# Fitting a nanobody to a charged patch on a dehydrogenase

The site on 2-(R)-hydroxypropyl-CoM dehydrogenase considered here mixes arginines, glutamates and small hydroxyl-bearing residues with a few nonpolar side chains. Water already suits much of this surface, so a binder has to compensate for the interactions it displaces.

We follow a series of nanobody variants, each made from the best design so far and compared with it. All structures and binding effects are computed, and none has been tested experimentally.

Target sequence: MSGRLSGKIAIITGAGQQPGSTPGNGRATAIRFAQEGATCVLVDINRDFAEETREMIGEDKALVLAADVTEEAACRNIVGETLDTFGRIDILHNNVGMSKGDRATTDLDADVWDRIMTLNLKSMFMLCKAALPSMRERRSGSIINISSTSSLSMRPTVAYKTSKGAINTFTQHIAAENARFGVRANVIVPGLIDTPMAIERRAAETGRTREEIRAERDAMVPMGHMGEALDVANAAVFLASDEAKYITGALLPVDGGLLLKRG

Starting nanobody: EVQLLESGGGLVQPGGSLRLSCAASGFIFDEWAMSWVRQAPGKGPEWVSGIAGPGDKTYYADSVKGRFTISRDNSKNTLYLQMNSLRAEDTAVYYCARLDGDDDYGGYQYRGQGTLVTVSS

Backbone model:
């Protein structure tokens, strides 16, 4: 369905990616939004990675803003530049997250906890805070926050899953708070997705081949294979579009049944 | 609680065979992919083989392809590793592991105590 986002202005954070054989979730989402007629504001701390995404989209369909979303002034500037350039914000897709240095509760340094919480959660709060006034005034908007199956499942490390659980609650709060203004907020809960971050990190940590890592991850999924970044992107297109006009406060698993496993 | 108990290790000559078993309890066995992981003295863990929950797909490290066969009997909650054409390099403690993970994490946090395989003349 071409044109499902026609005329919409979308901010996508984490829109660049490190090199790899598969697209990352943010890049795939930006490409799909543009294919559906959106104009994309591509946010990444690494300008070159976001410029690569812009080249894939078409240079007249995207604006690149290099920014560190852990800084509130940068978050305000992302929104300000978008409004100055396009006069509106229709979609805010908060995709930035990391788990580096996460540990079990008694082993985790408080500084690492703070960094994970700031990048994964506070950044989304600051961008929503900046974007909501414009969306409320226009009585239209769709916020999509990327959580994790870790928010709803057991794992041995604490900060990443806590940040992602908090995203679920934060998103439901702003959904309720803004419903009377026609502004929606929803969560995508990705499972095992074949992205460079997931595969390359694991290969480096274990010394195993990428093929072995993919096979292992495929075996964990009830559908028998990992998802692709496109699966996440297509869910984002739906939630961003007017087809989802009655959906707010939702947690949408994109996980091939992973969360349904017991034990 | 998840419990995994390996057995069947021992001393074997090069070229010989062994069959390892792993008794599983505390979870719905056929819903979970399982792996064999080994650790040679002084080395880090090495993934050996994996099998999907239904048992319909199997995976092998290059170092063991053609020599090892993973299987499972979901009616007995038991995982197996048939090891043929054993080499000195196969000497290690072998662990049965349940594959566990989410969008960010993958690991072997649920594994047994291991069974020692020694391949020596």
């Amino acid at each position: 369905m071409s044109g499902r986002l026609s005329g919409k202005i979308a901010i996508i954070t984490g829109a660049g990616q490190q090199p790899g054989s598969t697209p990352g979730n943010g890049r795939a989402t930006a490409i799909r939004f543009a294919q559906e007629g959106a104009t994309c504001v591509l946010v990444d701390i690494n300008r070159d990675f976001a410029e690569e995404t812009r080249e894939m989209i078409g240079e007249d369909k995207a604006l690149v803003l290099a920014a560190d979303v852990t800084e509130e002034a940068a978050c305000r500037n992302i929104v300000g530049e978008t409004l100055d350039t396009f006069g509106r914000i229709d979609i805010l897709h908060n995709n930035v997250g990391m788990s580096k240095g996460d540990r079990a509760t008694t082993d985790l340094d408080a500084d690492v906890w703070d960094r994970i919480m700031t990048l994964n959660l506070k950044s989304m709060f600051m961008l929503c805070k900046a974007a909501l006034p414009s969306m409320r005034e226009r009585r239209s908007g769709s916020i999509i926050n990327i959580s994790s199956t870790s928010s709803l499942s057991m794992r041995p490390t604490v900060a990443y899953k806590t940040s992602k659980g908090a995203i679920n609650t934060f998103t439901q709060h702003i959904a309720a708070e803004n419903a009377r203004f026609g502004v929606r907020a929803n969560v995508i809960v990705p499972g095992l997705i074949d992205t460079p971050m997931a595969i390359e990190r694991r290969a480096a940590e274990t010394g195993r081949t990428r093929e072995e890592i993919r096979a292992e991850r495929d075996a964990m999924v009830p559908m028998g294979h990992m998802g692709e970044a496109l699966d996440v992107a297509n869910a984002a297109v739906f939630l961003a579009s007017d087809e989802a006009k009655y959906i707010t406060g939702a947690l949408l698993p994109v996980d091939g049944g992973l969360l349904l496993k017991r034990g | 609680e998840v419990q995994l108990l390996e057995s069947g290790g021992g001393l074997v000559q090069p070229g010989g065979s062994l069959r390892l078993s792993c008794a599983a309890s505390g979870f719905i066995f056929d819903e979970w992919a399982m792996s064999w992981v080994r650790q040679a003295p002084g080395k880090g863990p090495e993934w050996v083989s994996g099998i999907a929950g239904p048992g319909d797909k199997t995976y092998y490290a290059d170092s063991v392809k053609g020599r090892f066969t993973i299987s499972r009997d979901n009616s007995k909650n038991t995982l197996y590793l048939q090891m043929n054409s054993l080499r000195a390099e196969d000497t290690a403690v072998y662990y049965c592991a349940r594959l566990d993970g989410d969008d960010d994490y993958g690991g072997y946090q649920y594994r047994g105590q291991g069974t020692l395989v020694t391949v020596s003349s």

Residues are numbered sequentially along each chain, not by an antibody scheme.

## CDR3 and the target's polar loops

Step 1 is p.Gly107Tyr, at a binder glycine with no steady target contact. Is this variant predicted to improve on the starting design?

Result: Yes, it is a predicted improvement, and the substitution is carried forward. Tyr107 hydrogen-bonds to the backbone of target Met154 and rests against Arg155 and Pro156. Elsewhere, binder Tyr105 gains contact with target Arg202, while hydrogen bonds to target Arg201 and Arg208 disappear. The ring probably helps by covering surface that glycine cannot reach.

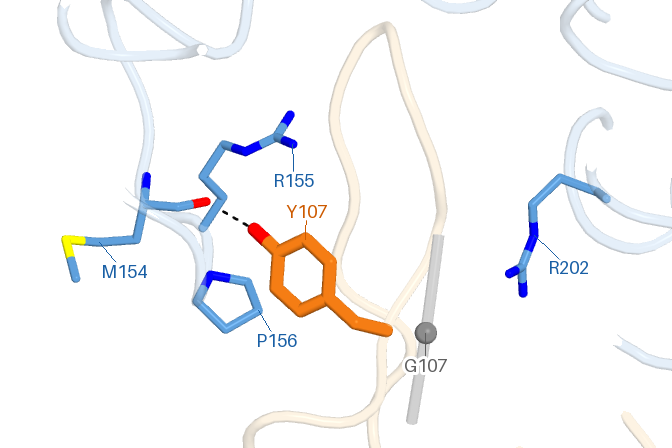
Close-up of p.Gly107Tyr, with the old residue gray, the new one orange, and target Met154, Arg155, Pro156 and Arg202 blue. Dashes in these pictures mark polar contacts in a single prediction; only those that persist from model to model count as bonds in the text.

Step 2 is p.Asp104Thr. Binder Asp104 hydrogen-bonds to target Ser99 and forms a salt bridge with Arg155. Does the substitution bring stronger predicted binding than the best design so far?

Result: No, predicted binding weakens greatly, and Asp104 stays. The variant cannot be placed reliably on the target. Losing the negative charge beside an arginine is a plausible cause.

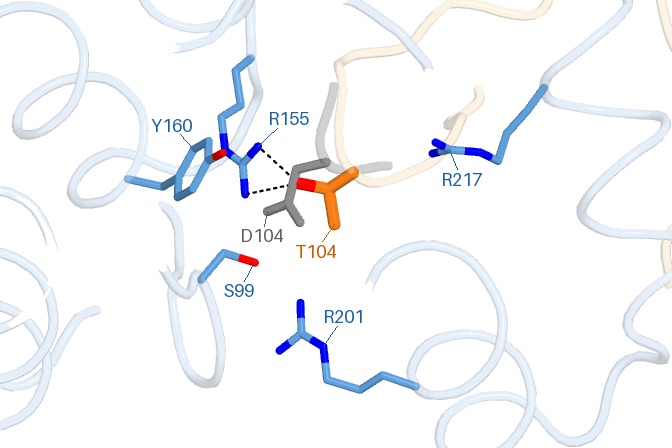
Close-up of p.Asp104Thr with target Ser99, Arg155, Arg201 and Arg217.

Step 3 is p.Asp103Ser. Binder Asp103 hydrogen-bonds to target Ser148 and Tyr160, touches Gly191, and bonds to Thr149 through its own backbone. Which way does the computed affinity move?

Result: Sharply downward, so Asp103 is kept. No trustworthy bound arrangement emerges. Serine is shorter, and its lone hydroxyl probably cannot bridge partners as the two oxygens of a carboxylate can.

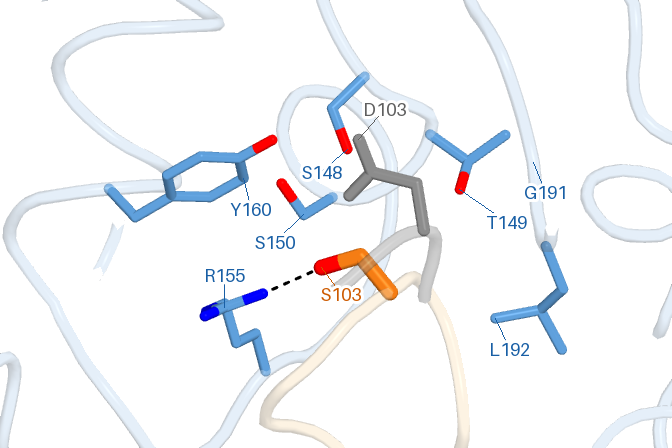
Close-up of p.Asp103Ser with target Ser148, Thr149, Tyr160 and Gly191.

Step 4, p.Asp104Val, returns to the binder aspartate that engages target Ser99 and Arg155. Is this nanobody expected to bind worse than the best design so far?

Result: Yes, it is predicted to bind far worse and is set aside. Its position on the target is uncertain. Valine, like threonine, is uncharged and branches close to the backbone, so both lost charge and an awkward loop shape may contribute.

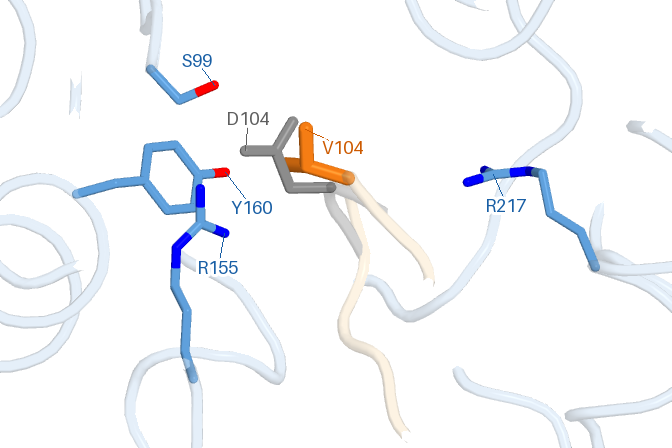
Close-up of p.Asp104Val with target Ser99, Arg155, Tyr160 and Arg217.

## CDR2 and the target backbone

Step 5 is p.Lys57Gly, at a binder lysine that hydrogen-bonds to the backbone of target Gly224. What happens to modelled recognition of the target?

Result: Recognition suffers badly in the prediction, and Lys57 remains. There is no dependable complex to inspect. Glycine removes the side-chain donor and adds flexibility to CDR2, and either could be responsible.

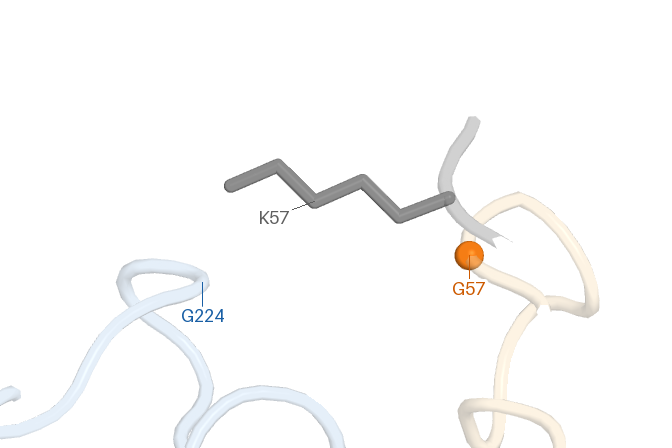
Close-up of p.Lys57Gly with target Gly224.

## CDR3 beside target Arg155

Step 6 is p.Asp102Ala. Binder Asp102 lies against target Thr149 and Ser150 and forms a salt bridge with Arg155. Is the variant predicted to improve on the best design so far?

Result: No, it is a predicted setback and is dropped. Ala102 only grazes the target. Binder Asp103 takes up a salt bridge with target Arg155, but loses its hydrogen bond to Tyr160 and its close fit against Ser148 and Gly191. This suggests that Asp102, by pairing with the arginine, leaves its neighbour free to make those contacts.

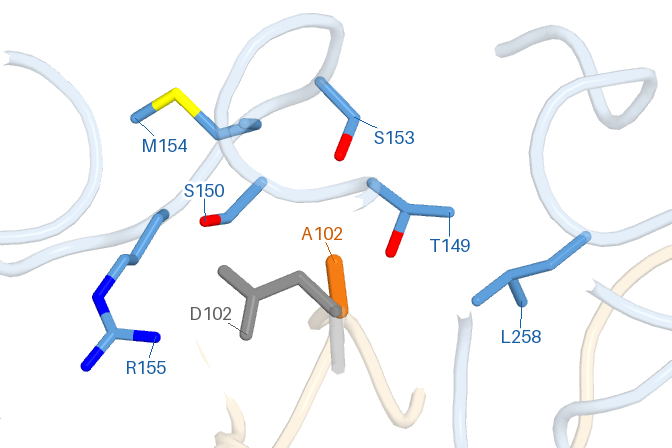
Close-up of p.Asp102Ala with target Thr149, Ser150, Ser153 and Arg155.

## CDR1 at the target's tail, CDR3 at a helix

Step 7 is p.Glu31Asp in CDR1. Binder Glu31 hydrogen-bonds to the backbone of target Arg262, near the end of the chain. Does the substitution strengthen predicted binding?

Result: Yes, stronger binding is predicted, and Asp31 joins Tyr107 in the best design so far. It keeps the hydrogen bond, settles against target Lys261 and Arg262, and adds a salt bridge with Arg262. The charge is unchanged, so the likely benefit is a better-placed carboxylate on a shorter side chain.

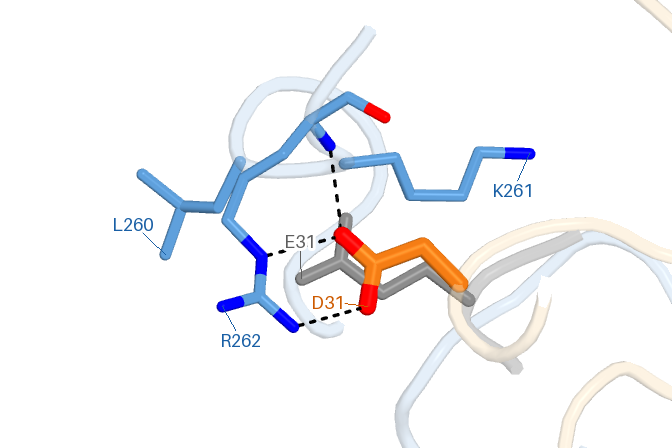
Close-up of p.Glu31Asp with target Leu260, Lys261 and Arg262.

Step 8 is p.Leu99Met in CDR3. Binder Leu99 sits against Glu216 and Met220 on a target helix. In which direction does the predicted affinity go?

Result: Downward, so Leu99 stays. Methionine touches the same residues, and the contacts do not explain the loss. Its more flexible chain may simply cost more to hold in place.

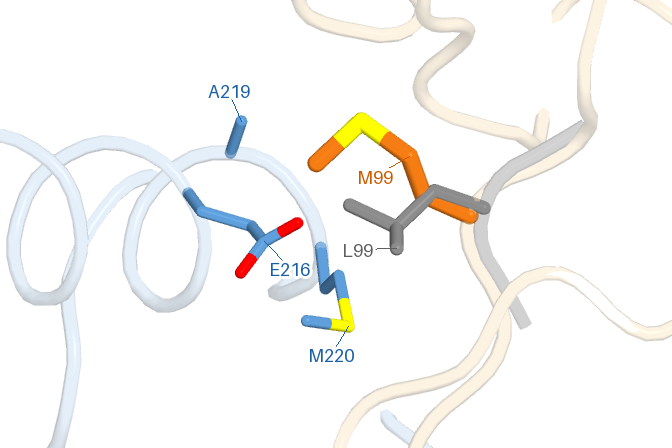
Close-up of p.Leu99Met with target Glu216, Ala219 and Met220.

Step 9 is p.Trp32Tyr in CDR1. Binder Trp32 leans on target Lys261 and Arg262 and hydrogen-bonds to the Arg262 backbone. Is this variant expected to bind worse than the best design so far?

Result: Yes, far worse in the prediction, and Trp32 is retained. The bound geometry is too uncertain to interpret. Tyrosine is also aromatic, but its smaller ring and differently placed donor probably cannot reproduce the indole's fit.

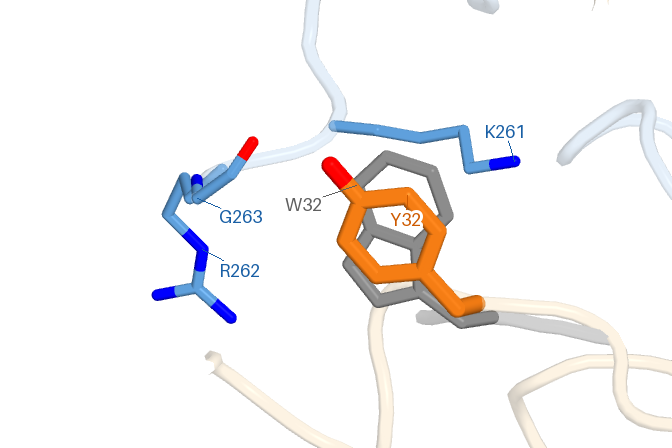
Close-up of p.Trp32Tyr with target Lys261, Arg262 and Gly263.

Step 10, p.Leu99Arg, revisits the binder leucine next to target Glu216 and Met220. How does it affect modelled recognition?

Result: Predicted recognition suffers greatly, and the variant is discarded. No convincing complex forms in the model. Although arginine could in principle pair with target Glu216, its long, charged side chain may be hard to accommodate where leucine sits.

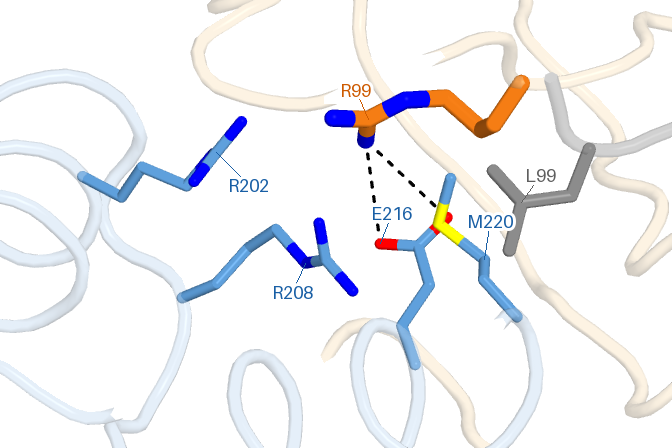
Close-up of p.Leu99Arg with target Arg202, Arg208, Glu216 and Met220.

Step 11 is p.Ile28Tyr in CDR1, where binder Ile28 touches target Arg262. Is this predicted to be an improvement on the best design so far?

Result: Yes, predicted binding improves, and Tyr28 is carried forward with Asp31 and Tyr107. Tyr28 still contacts target Arg262, and binder Trp32 now also reaches target Gly263. A flat ring may give the arginine a broader surface to lie on, though the contacts alone do not establish this.

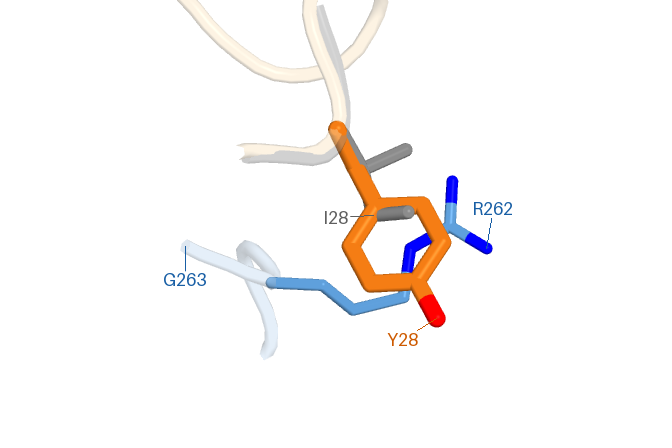
Close-up of p.Ile28Tyr with target Arg262 and Gly263.

## CDR3 across the loops and helix

Step 12 is p.Asp102Gln. In the best design so far, binder Asp102 touches target Ser150 and forms its salt bridge with Arg155. Does glutamine bring stronger computed binding?

Result: No, computed binding weakens, and Asp102 stays. Gln102 touches target Thr149 and Ser153 but makes no salt bridge. Binder Asp103 again pairs with target Arg155, gaining a hydrogen bond to Ser150 but losing its close fit against Ser148 and Gly191. Binder Asp104 also loses its bond to target Ser99. As with alanine, removing the charge appears to rearrange the neighbouring contacts.

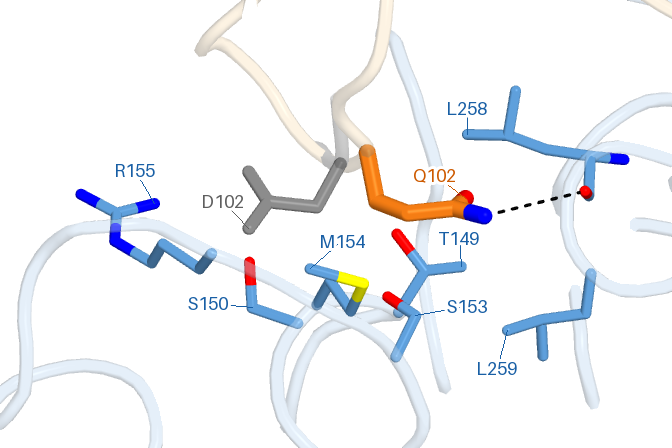
Close-up of p.Asp102Gln with target Thr149, Ser150, Ser153 and Arg155.

Step 13 is p.Leu99His, at the binder leucine resting on target Glu216 and Met220. Which way does the modelled affinity move?

Result: Steeply downward, and Leu99 is kept. His99 retains both contacts and adds a hydrogen bond to target Glu216. Binder Ala33 and Asp104 gain contacts with target Met220 and Tyr160 respectively, while the Asp104 backbone loses a hydrogen bond to target Arg217. These shifts hardly explain so large a drop, but a rigid polar ring may fit poorly here.

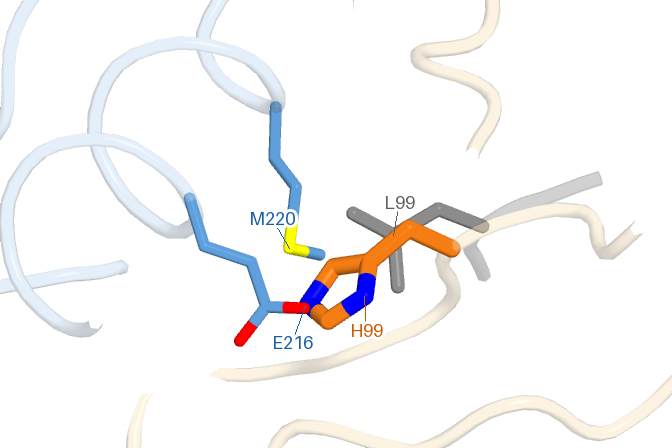
Close-up of p.Leu99His with target Glu216 and Met220.

Step 14 is p.Asp104Tyr. Binder Asp104 now forms salt bridges with target Arg155 and Arg201, hydrogen-bonds to Ser99, and bonds through its backbone to Arg217. Is the variant expected to bind worse than the best design so far?

Result: Yes, it is predicted to bind worse and is not kept. Tyr104 finds no lasting contact, and binder Asp103 loses its hydrogen bond to target Tyr160. Lost charge is the likely thread linking all three replacements, although the contacts do not show why tyrosine costs less than threonine or valine.

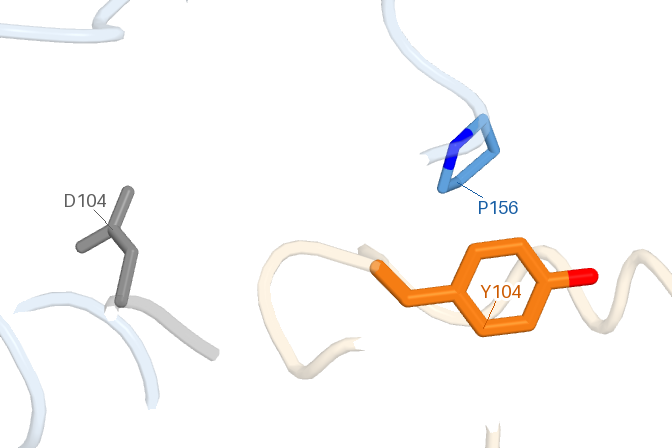
Close-up of p.Asp104Tyr with target Pro156, the old binder laid onto the new pose.

## The whole interface

The best design overall is p.Ile28Tyr + p.Glu31Asp + p.Gly107Tyr. It is predicted to bind far better than the start, and its interface is modelled with confidence.

Final nanobody: EVQLLESGGGLVQPGGSLRLSCAASGFYFDDWAMSWVRQAPGKGPEWVSGIAGPGDKTYYADSVKGRFTISRDNSKNTLYLQMNSLRAEDTAVYYCARLDGDDDYGYYQYRGQGTLVTVSS

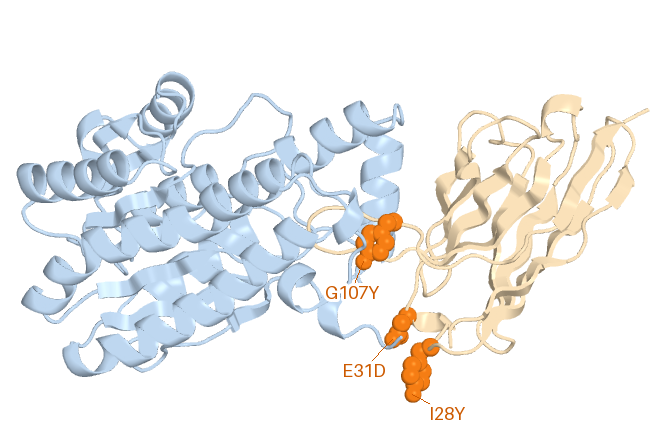
The final complex, with the target pale blue, the binder pale orange, and side chains that differ from the start as orange spheres.

The predictions favor an acidic CDR3. Binder Asp102 and Asp104 pair with target Arg155, Asp104 also reaches target Arg201, and Asp103 hydrogen-bonds to target Ser148 and Tyr160. Tyrosine at binder position 107 extends this contact along target Met154 to Pro156.

Around target Arg262, they favor tyrosine at binder position 28, the shorter acid at 31 and tryptophan at 32. Binder position 57 does better with lysine than glycine. At position 99, compact, nonpolar leucine suits the target helix better than methionine, arginine or histidine.

The changes to avoid, on these predictions, are neutralising the aspartates at 102 to 104, shrinking Trp32, stripping the side chain from Lys57, and trading the fit of Leu99 for a polar group, even one that gains a hydrogen bond.